Mutating a minibinder against a bacterial VOC family protein

The target was a bacterial VOC family protein, possibly a single domain of it: MGRPVVHFEIGCRDKAKTGDFFSRLFDWQIQDAGPAGIIDTASGQGIAGHITALGHEPHNYTMFYVEVEDVQASLDKAVELGGAKVVGPIPIPTGTFAWFKDPEGNVIGLVKTNN

The starting design was a 66-residue minibinder with four helices: RYRELVEEFRRKYGAIALILIRYLLAETGVDSDLEEIIEKAAELFEKNGGDLDKFARDFIDYLESL

Here is the predicted structure of the unmutated complex.
Amino acid sequence: MGRPVVHFEIGCRDKAKTGDFFSRLFDWQIQDAGPAGIIDTASGQGIAGHITALGHEPHNYTMFYVEVEDVQASLDKAVELGGAKVVGPIPIPTGTFAWFKDPEGNVIGLVKTNN
Amino acid sequence: RYRELVEEFRRKYGAIALILIRYLLAETGVDSDLEEIIEKAAELFEKNGGDLDKFARDFIDYLESL
């Protein structure tokens, strides 16, 4: 059975300006959470996400997170298939996460939510 | 200056480490002085010899202590 994309992330230079853009374009509800803005699409379907801004690095990116049953096992398989581990598995308050690169170098997230 | 601090971090440790810091700040909900946070992140990254796993574990502990 396929594994779902459950979260997305948008990197930006200006959190308030980017948040306002998406709120006006898509009617998203964005809650201020310090350096992040937590995205609820308010559509009753799909997935949630967040926006972040931290400074003057490659500030613009999009990233998504796939939920899996076993983060370490999925990481090992990603490497076996020609990808590369970037970080993890790492415990966080909401569960466990990791990042890997696919063979083209795209950084993709893995998560397993507690409960 | 915050800008210069972040650019120096990116130059020394890479953009992936900065994006990881963004992710961990979002996950922990920390809303503290970002200059102090970036300075601590640099310290922890150096302490751990550039190992992202060890950095992430130590950095989460730091954030949760705030």

The site was a stretch of target β-strands edged by loops. Binder helix 2 lay across a largely aromatic patch formed by target Y61, Y65, V87, F97 and W99. On one side, helix 1 met the target loop running from L54 to E57. On the other, helix 4 followed target K85 through I90. All the structures and binding outcomes here were computed, and none was measured experimentally. A script chose the mutations and applied them to the best design so far, which was also the reference for each comparison.

The first design carried R57Y in helix 4, where the arginine hydrogen-bonded to the backbone of target P89 and rested against I90. Computed binding stayed about level, and the mutation was not kept. The tyrosine lost the hydrogen bond but lay against target I90 and P91, so ring packing may have made up the difference.

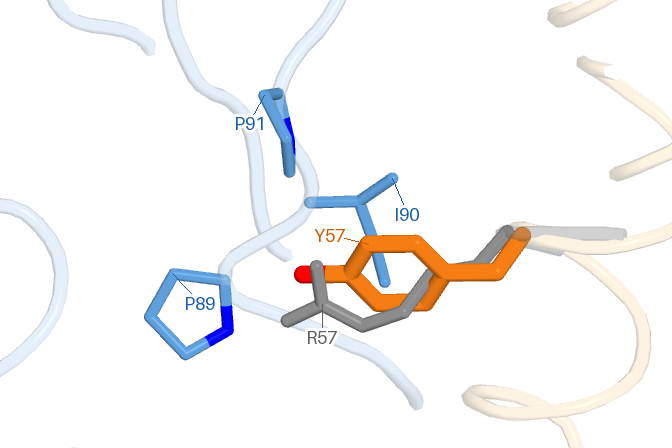
R57Y beside target P89, I90 and P91, with the old side chain in gray, the new one in orange and target residues in blue. The close-ups each come from a single predicted structure, whose polar contacts are dashed; the text goes by what most predictions agree on, which may be fewer bonds.

L20K changed a helix 2 leucine that nestled among target V87, F97 and W99. The design ranked far worse and was dropped. No reliable bound arrangement emerged, so there were no new contacts to inspect. The likely problem was burial of a charge: lysine would have to shed its water to enter a pocket with no acidic partner.

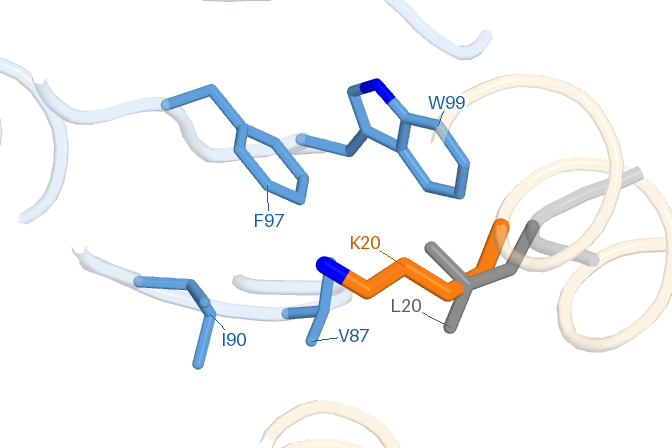
L20K with target V87, I90, F97 and W99.

Further along helix 2, L25F replaced a leucine that leaned on target P35. Computed binding fell sharply, and the leucine stayed. The mutant could not be placed on the target with confidence. Both side chains are hydrophobic, which suggests a problem of shape, perhaps too little room for a broad, rigid ring.

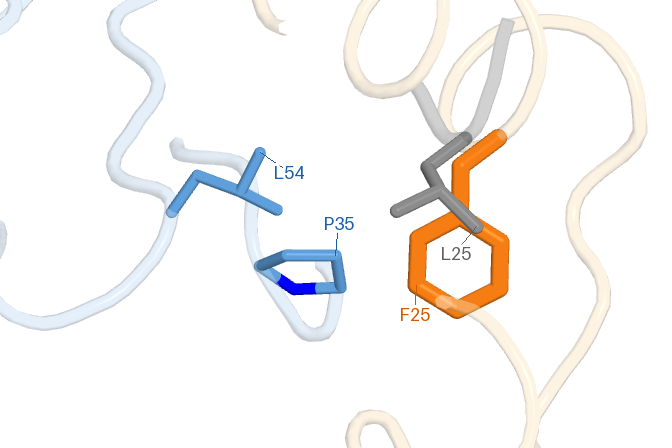
L25F with target P35 and L54.

A26V enlarged a helix 2 alanine that only grazed target A36 and H50. It outperformed the starting design in silico and was carried forward. The valine sat properly against target H50, and its two extra methyl groups probably filled space that alanine had left open.

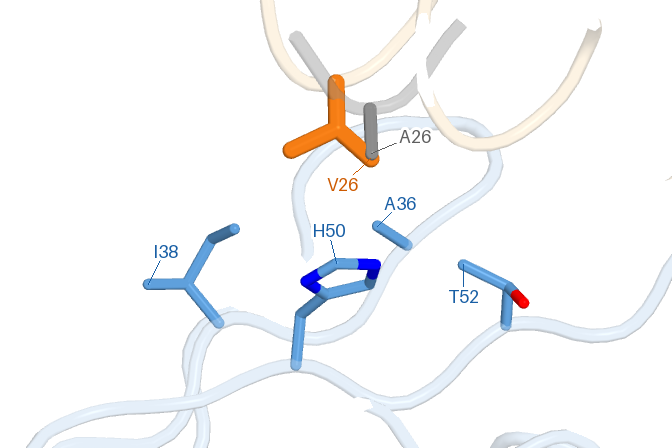
A26V with target A36, I38, H50 and T52.

Next came V30M+L52Q+A56M+R57Y. Binder V30, in a loop, brushed target P35. In helix 4, L52 covered target V86 and V87, A56 touched target I90, and R57 held target P89 and I90. The calculation strongly disfavored the set, which was discarded. With no trustworthy complex, the cause was unclear. R57Y alone had been tolerated, so a polar glutamine facing two valines or a crowded methionine were more plausible suspects, but neither was tested separately.

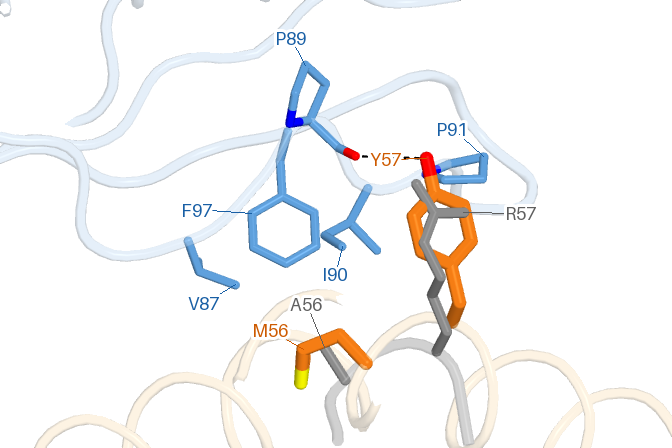
R57Y and A56M with target V87, P89, I90, P91 and F97.

R22K shortened a helix 2 side chain that hydrogen-bonded to target T52 and H56 and lay along T52, A53, L54 and Y61. The ranking hardly moved, so arginine remained. The lysine still ran along target T52 to L54, and it gave up the hydrogen bonds and the Y61 contact while forming a salt bridge to target E57. That looked like a roughly even trade.

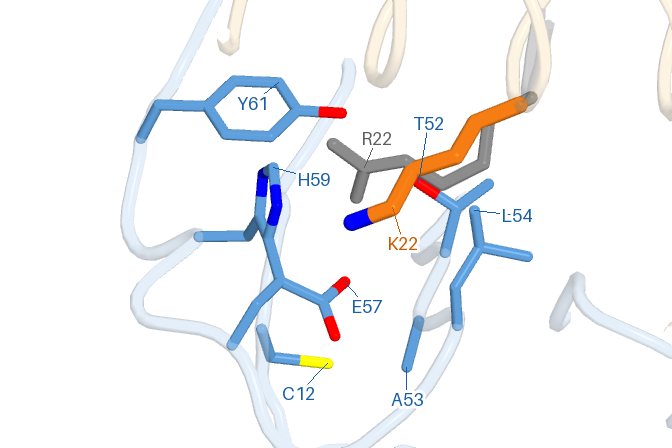
R22K with target C12, T52, A53, L54, E57, H59 and Y61.

I16E put an acid near the start of helix 2, where isoleucine had touched target W99. It was predicted to be harmful and was not adopted. The glutamate found a salt bridge to target K101, and binder V26 picked up target A36, but position 16 no longer met W99. An ion pair competing with water probably could not repay the lost hydrophobic contact.

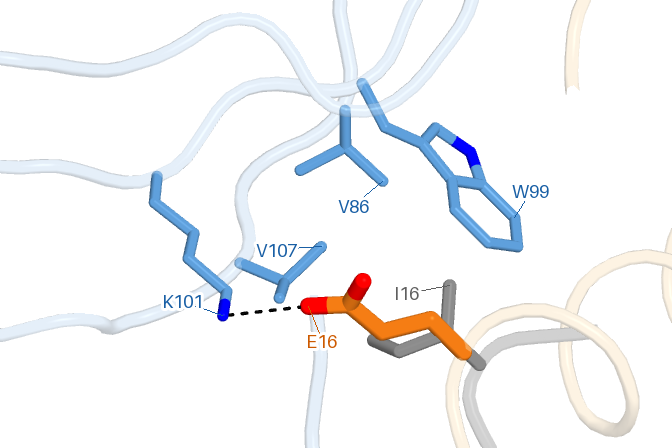
I16E with target V86, W99, K101 and V107.

Y2L+V6I+F9L+R22K combined three helix 1 mutations with the lysine at 22. In the best design so far, binder Y2 touched target L54, V6 touched target H56, and F9 had no consistent partner, while R22 made its hydrogen bonds to target T52 and H56. Computed binding went up, and all four were kept.

Binder L2 now met target H56, and I6 spanned target L54, H56 and E57. K22 paired with target E57 and hydrogen-bonded to the backbone of C12 and T52. Elsewhere, binder R10 moved from target E57 to P58, and I16 gained target V86 and V107. Since R22K alone had changed little, helix 1 probably contributed by settling differently against the loop, though no single mutation could be credited.

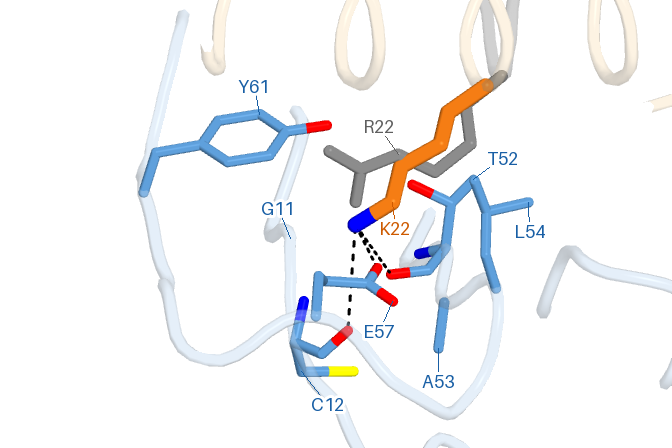
R22K with target G11, C12, T52, A53, L54, E57 and Y61.

Y23F removed the hydroxyl from a helix 2 tyrosine surrounded by target Y65, F97 and W99. The change was predicted to be harmless but brought no gain, so tyrosine stayed. Phenylalanine kept the same partners, suggesting that the ring did the work here.

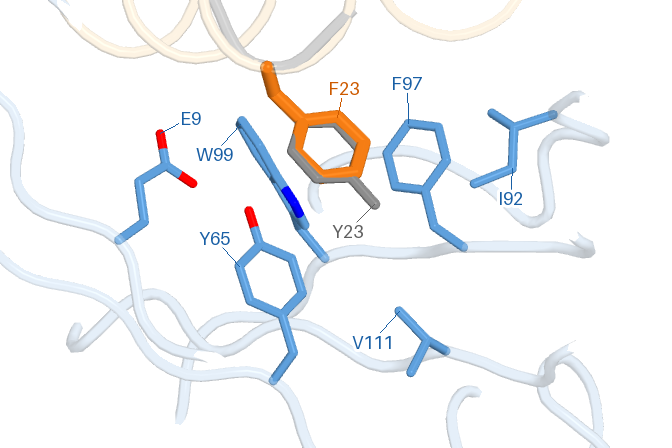
Y23F with target E9, Y65, I92, F97, W99 and V111.

R3E reversed the charge of a helix 1 residue resting on target H56. The calculation was indifferent, and the mutation was left behind. Glutamate rested on the same histidine, so this contact apparently depended little on the sign of the charge.

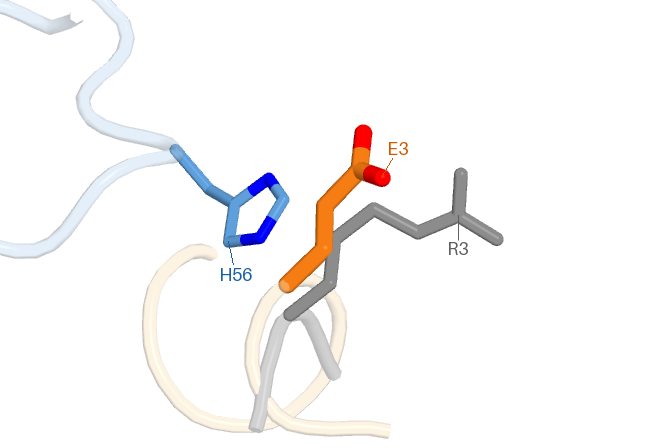
R3E with target H56.

I6V restored the original valine where isoleucine spanned target L54, H56 and E57. The two designs ranked about equally, and I6 was retained. Valine reached the same residues, so the extra carbon at position 6 was unlikely to explain the earlier combined gain by itself.

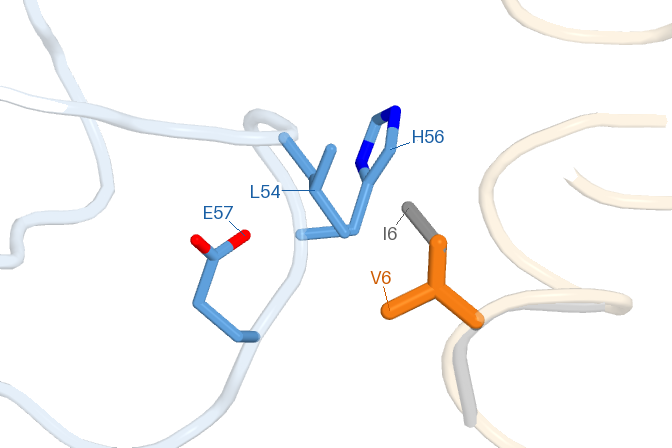
I6V with target L54, H56 and E57.

L20I swapped the leucine among target V87, F97 and W99 for its isomer. This design underperformed in silico and was set aside. Isoleucine held on to target V87 and W99 but lost F97. It branches closer to the backbone than leucine does, which probably left part of the pocket unfilled. Together with L20K, this suggested that the position needed a particular shape as well as hydrophobicity.

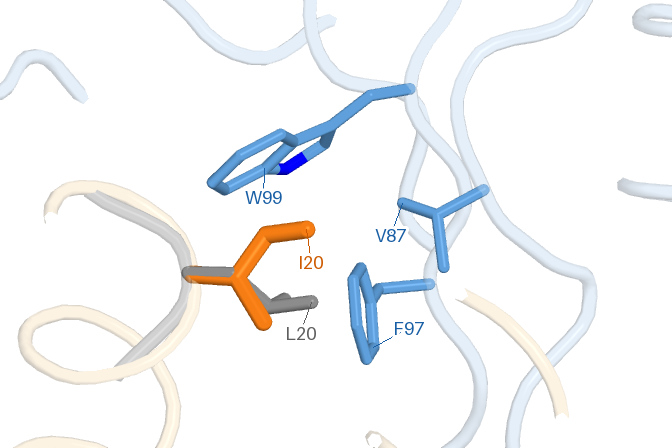
L20I with target V87, F97 and W99.

R3L+V26S+E27N altered the arginine on target H56, the valine on target H50, and a helix 2 glutamate that touched target I92 and hydrogen-bonded to T94. Computed binding dropped steeply, and none was kept. L3 still met target H56 and S26 hydrogen-bonded to target T52, but the H50 contact was gone. The shorter N27 lost target T94 and scarcely reached I92. Binder L2 and I6 also lost target H56 and I16 lost target V86, although I21 gained target L54. A weaker hold at the end of helix 2 may have shifted the whole binder, but the individual effects could not be separated.

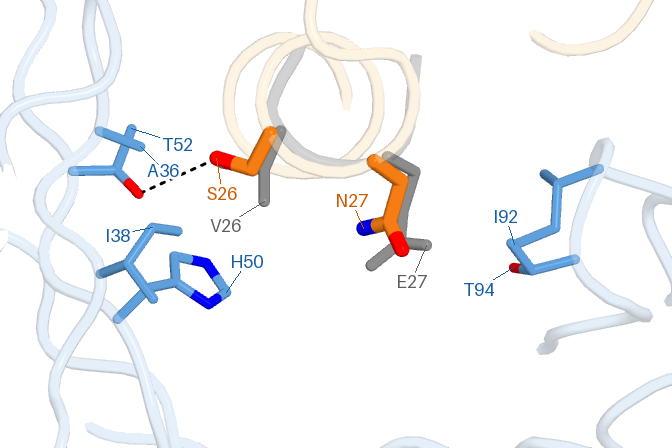
V26S and E27N with target A36, I38, H50, T52, I92 and T94.

I19M changed a helix 2 isoleucine lying against target Y61 and W99. The calculation favored it, making it the best design so far. Methionine kept both aromatic partners and extended to target V107, which binder I16 stopped touching. A longer, unbranched side chain probably followed this surface more easily, and sulfur generally sits well against aromatic rings.

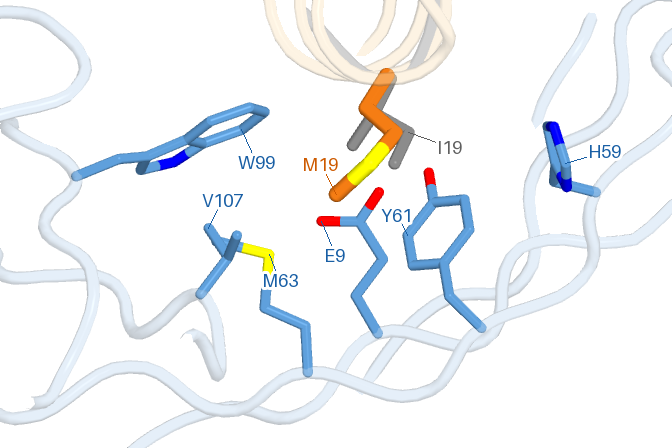
I19M with target E9, H59, Y61, M63, W99 and V107.

I6F+I16E+L24Y+I38V involved three helices. Binder I6 lay on target L54, H56 and E57, I16 on target V86 and W99, L24 on target F97, and I38, in helix 3, on target L54. The combination ranked much worse and was abandoned. It gave no dependable binding geometry. I16E had already been disfavored alone and probably contributed, while the two new rings may have added crowding.

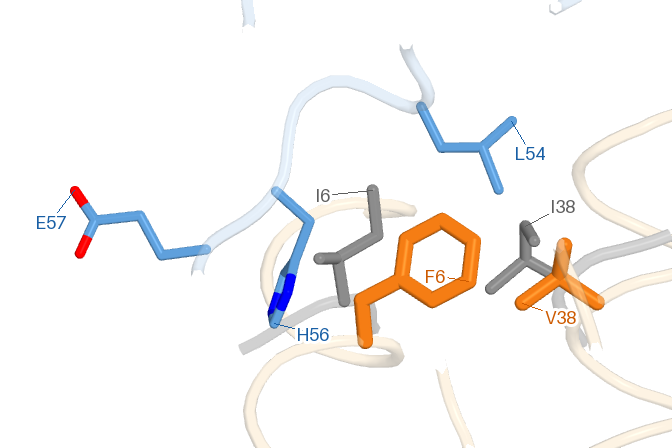
I6F and I38V with target L54, H56 and E57.

D31R reversed the charge of a binder loop residue that only skimmed target G34 and P35. Computed binding was essentially unchanged, and aspartate stayed. The arginine found no lasting partner, as might be expected at a position on the rim of the interface.

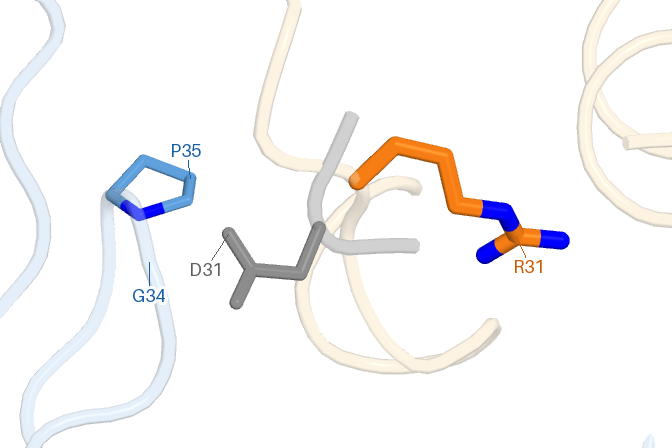
D31R with target G34 and P35.

In L20V+E27P+I38V+E64K, binder L20 had sat among target V87, F97 and W99, and E27 had held target I92 and T94. Binder I38 had touched target L54, and E64 had just brushed target P93. The set was predicted to be very harmful and was rejected. The binder's placement was too uncertain to read contacts from. Valine is shorter than leucine and shares the early branching of the disfavored isoleucine, while proline tends to disrupt a helix, so either could have been involved.

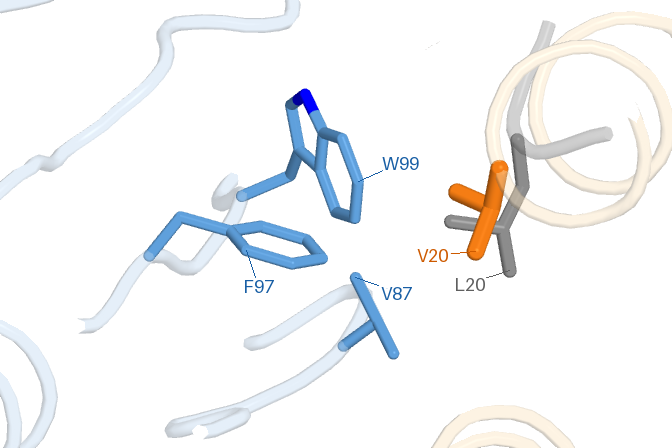
L20V with target V87, F97 and W99.

A15V+I21V+I38M made three hydrophobic swaps. Binder A15, early in helix 2, touched target H59, I21 had no regular contact, and I38 touched target L54. The design ranked level with the best design so far and was not taken forward. V15 and M38 kept their predecessors' partners, V21 stayed clear of the target, and binder V26 gained target T52. These positions seemed tolerant of modest size changes, although opposing effects could have cancelled.

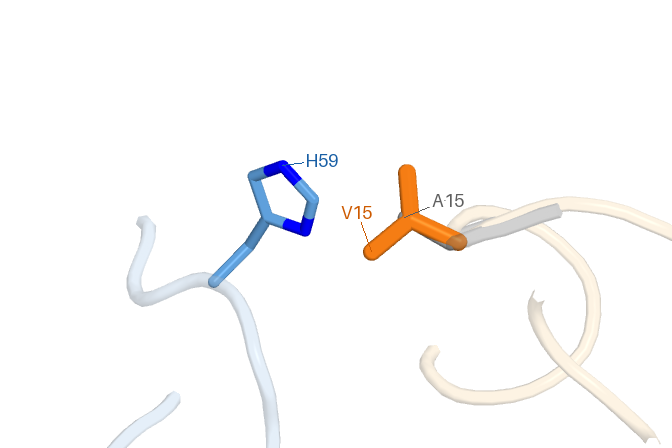
A15V with target H59.

A15V+L34K+A56S changed the alanine on target H59, a helix 3 leucine on target L54, and the helix 4 alanine on target I90. It ranked better, and all three mutations were kept. V15 and S56 had the same partners as before, K34 only grazed target A53 and L54, and binder L25 lost target P35. These contacts did not explain the gain, and none of the three was tried alone.

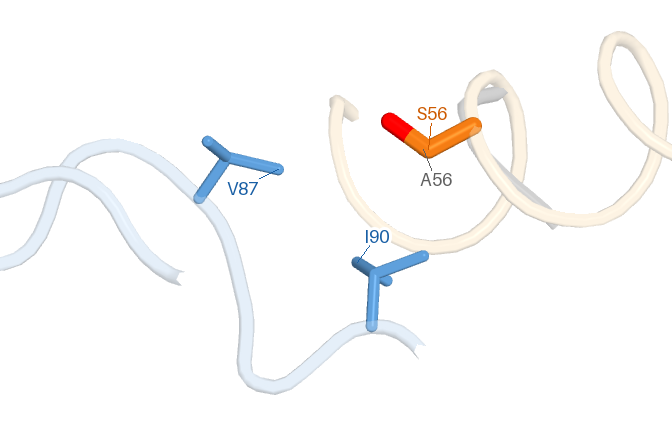
A56S with target V87 and I90.

That design was the best overall, and it ranked far better than the start in the calculation: RLRELIEELRRKYGVIALMLIKYLLVETGVDSDKEEIIEKAAELFEKNGGDLDKFSRDFIDYLESL

It carried Y2L+V6I+F9L+A15V+I19M+R22K+A26V+L34K+A56S, and its interface was predicted with confidence. In this complex, binder M19 reached target H59, Y61, M63, W99 and V107, while V26 touched target P35, A36 and H50. Binder E27 still lay on target I92, though without the hydrogen bond to T94.

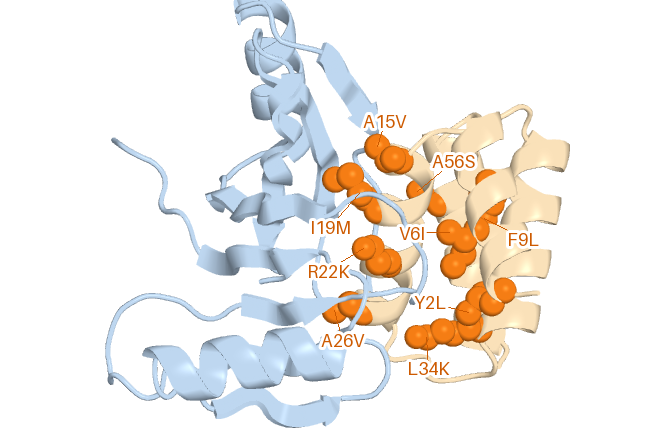
The final complex, with the target in pale blue, the binder in pale orange and side chains that differ from the start as orange spheres.

For this target, the predictions favored a well-fitted hydrophobic face on helix 2, centered over target F97 and W99. That meant leucine at binder position 20, flexible methionine at 19, a hydrophobic residue at 16, an aromatic ring at 23 with or without its hydroxyl, and valine rather than alanine at 26. Either long, positive side chain served at 22, alongside target T52 to L54. On the flanks, the best-ranked design set aliphatic residues at binder 2 and 6 against the loop around target H56. It also kept binder L52 on target V86 and V87, and D53 paired with target K85, though neither was mutated alone. Binder positions 3, 31 and 57 each tolerated a very different side chain.

The predictions argued against lysine or isoleucine at binder 20, phenylalanine at 25, and glutamate at 16, even with a salt bridge on offer. They also disfavored sets that changed the polarity, bulk or backbone flexibility of several interface positions together, including the one with short polar residues at 26 and 27.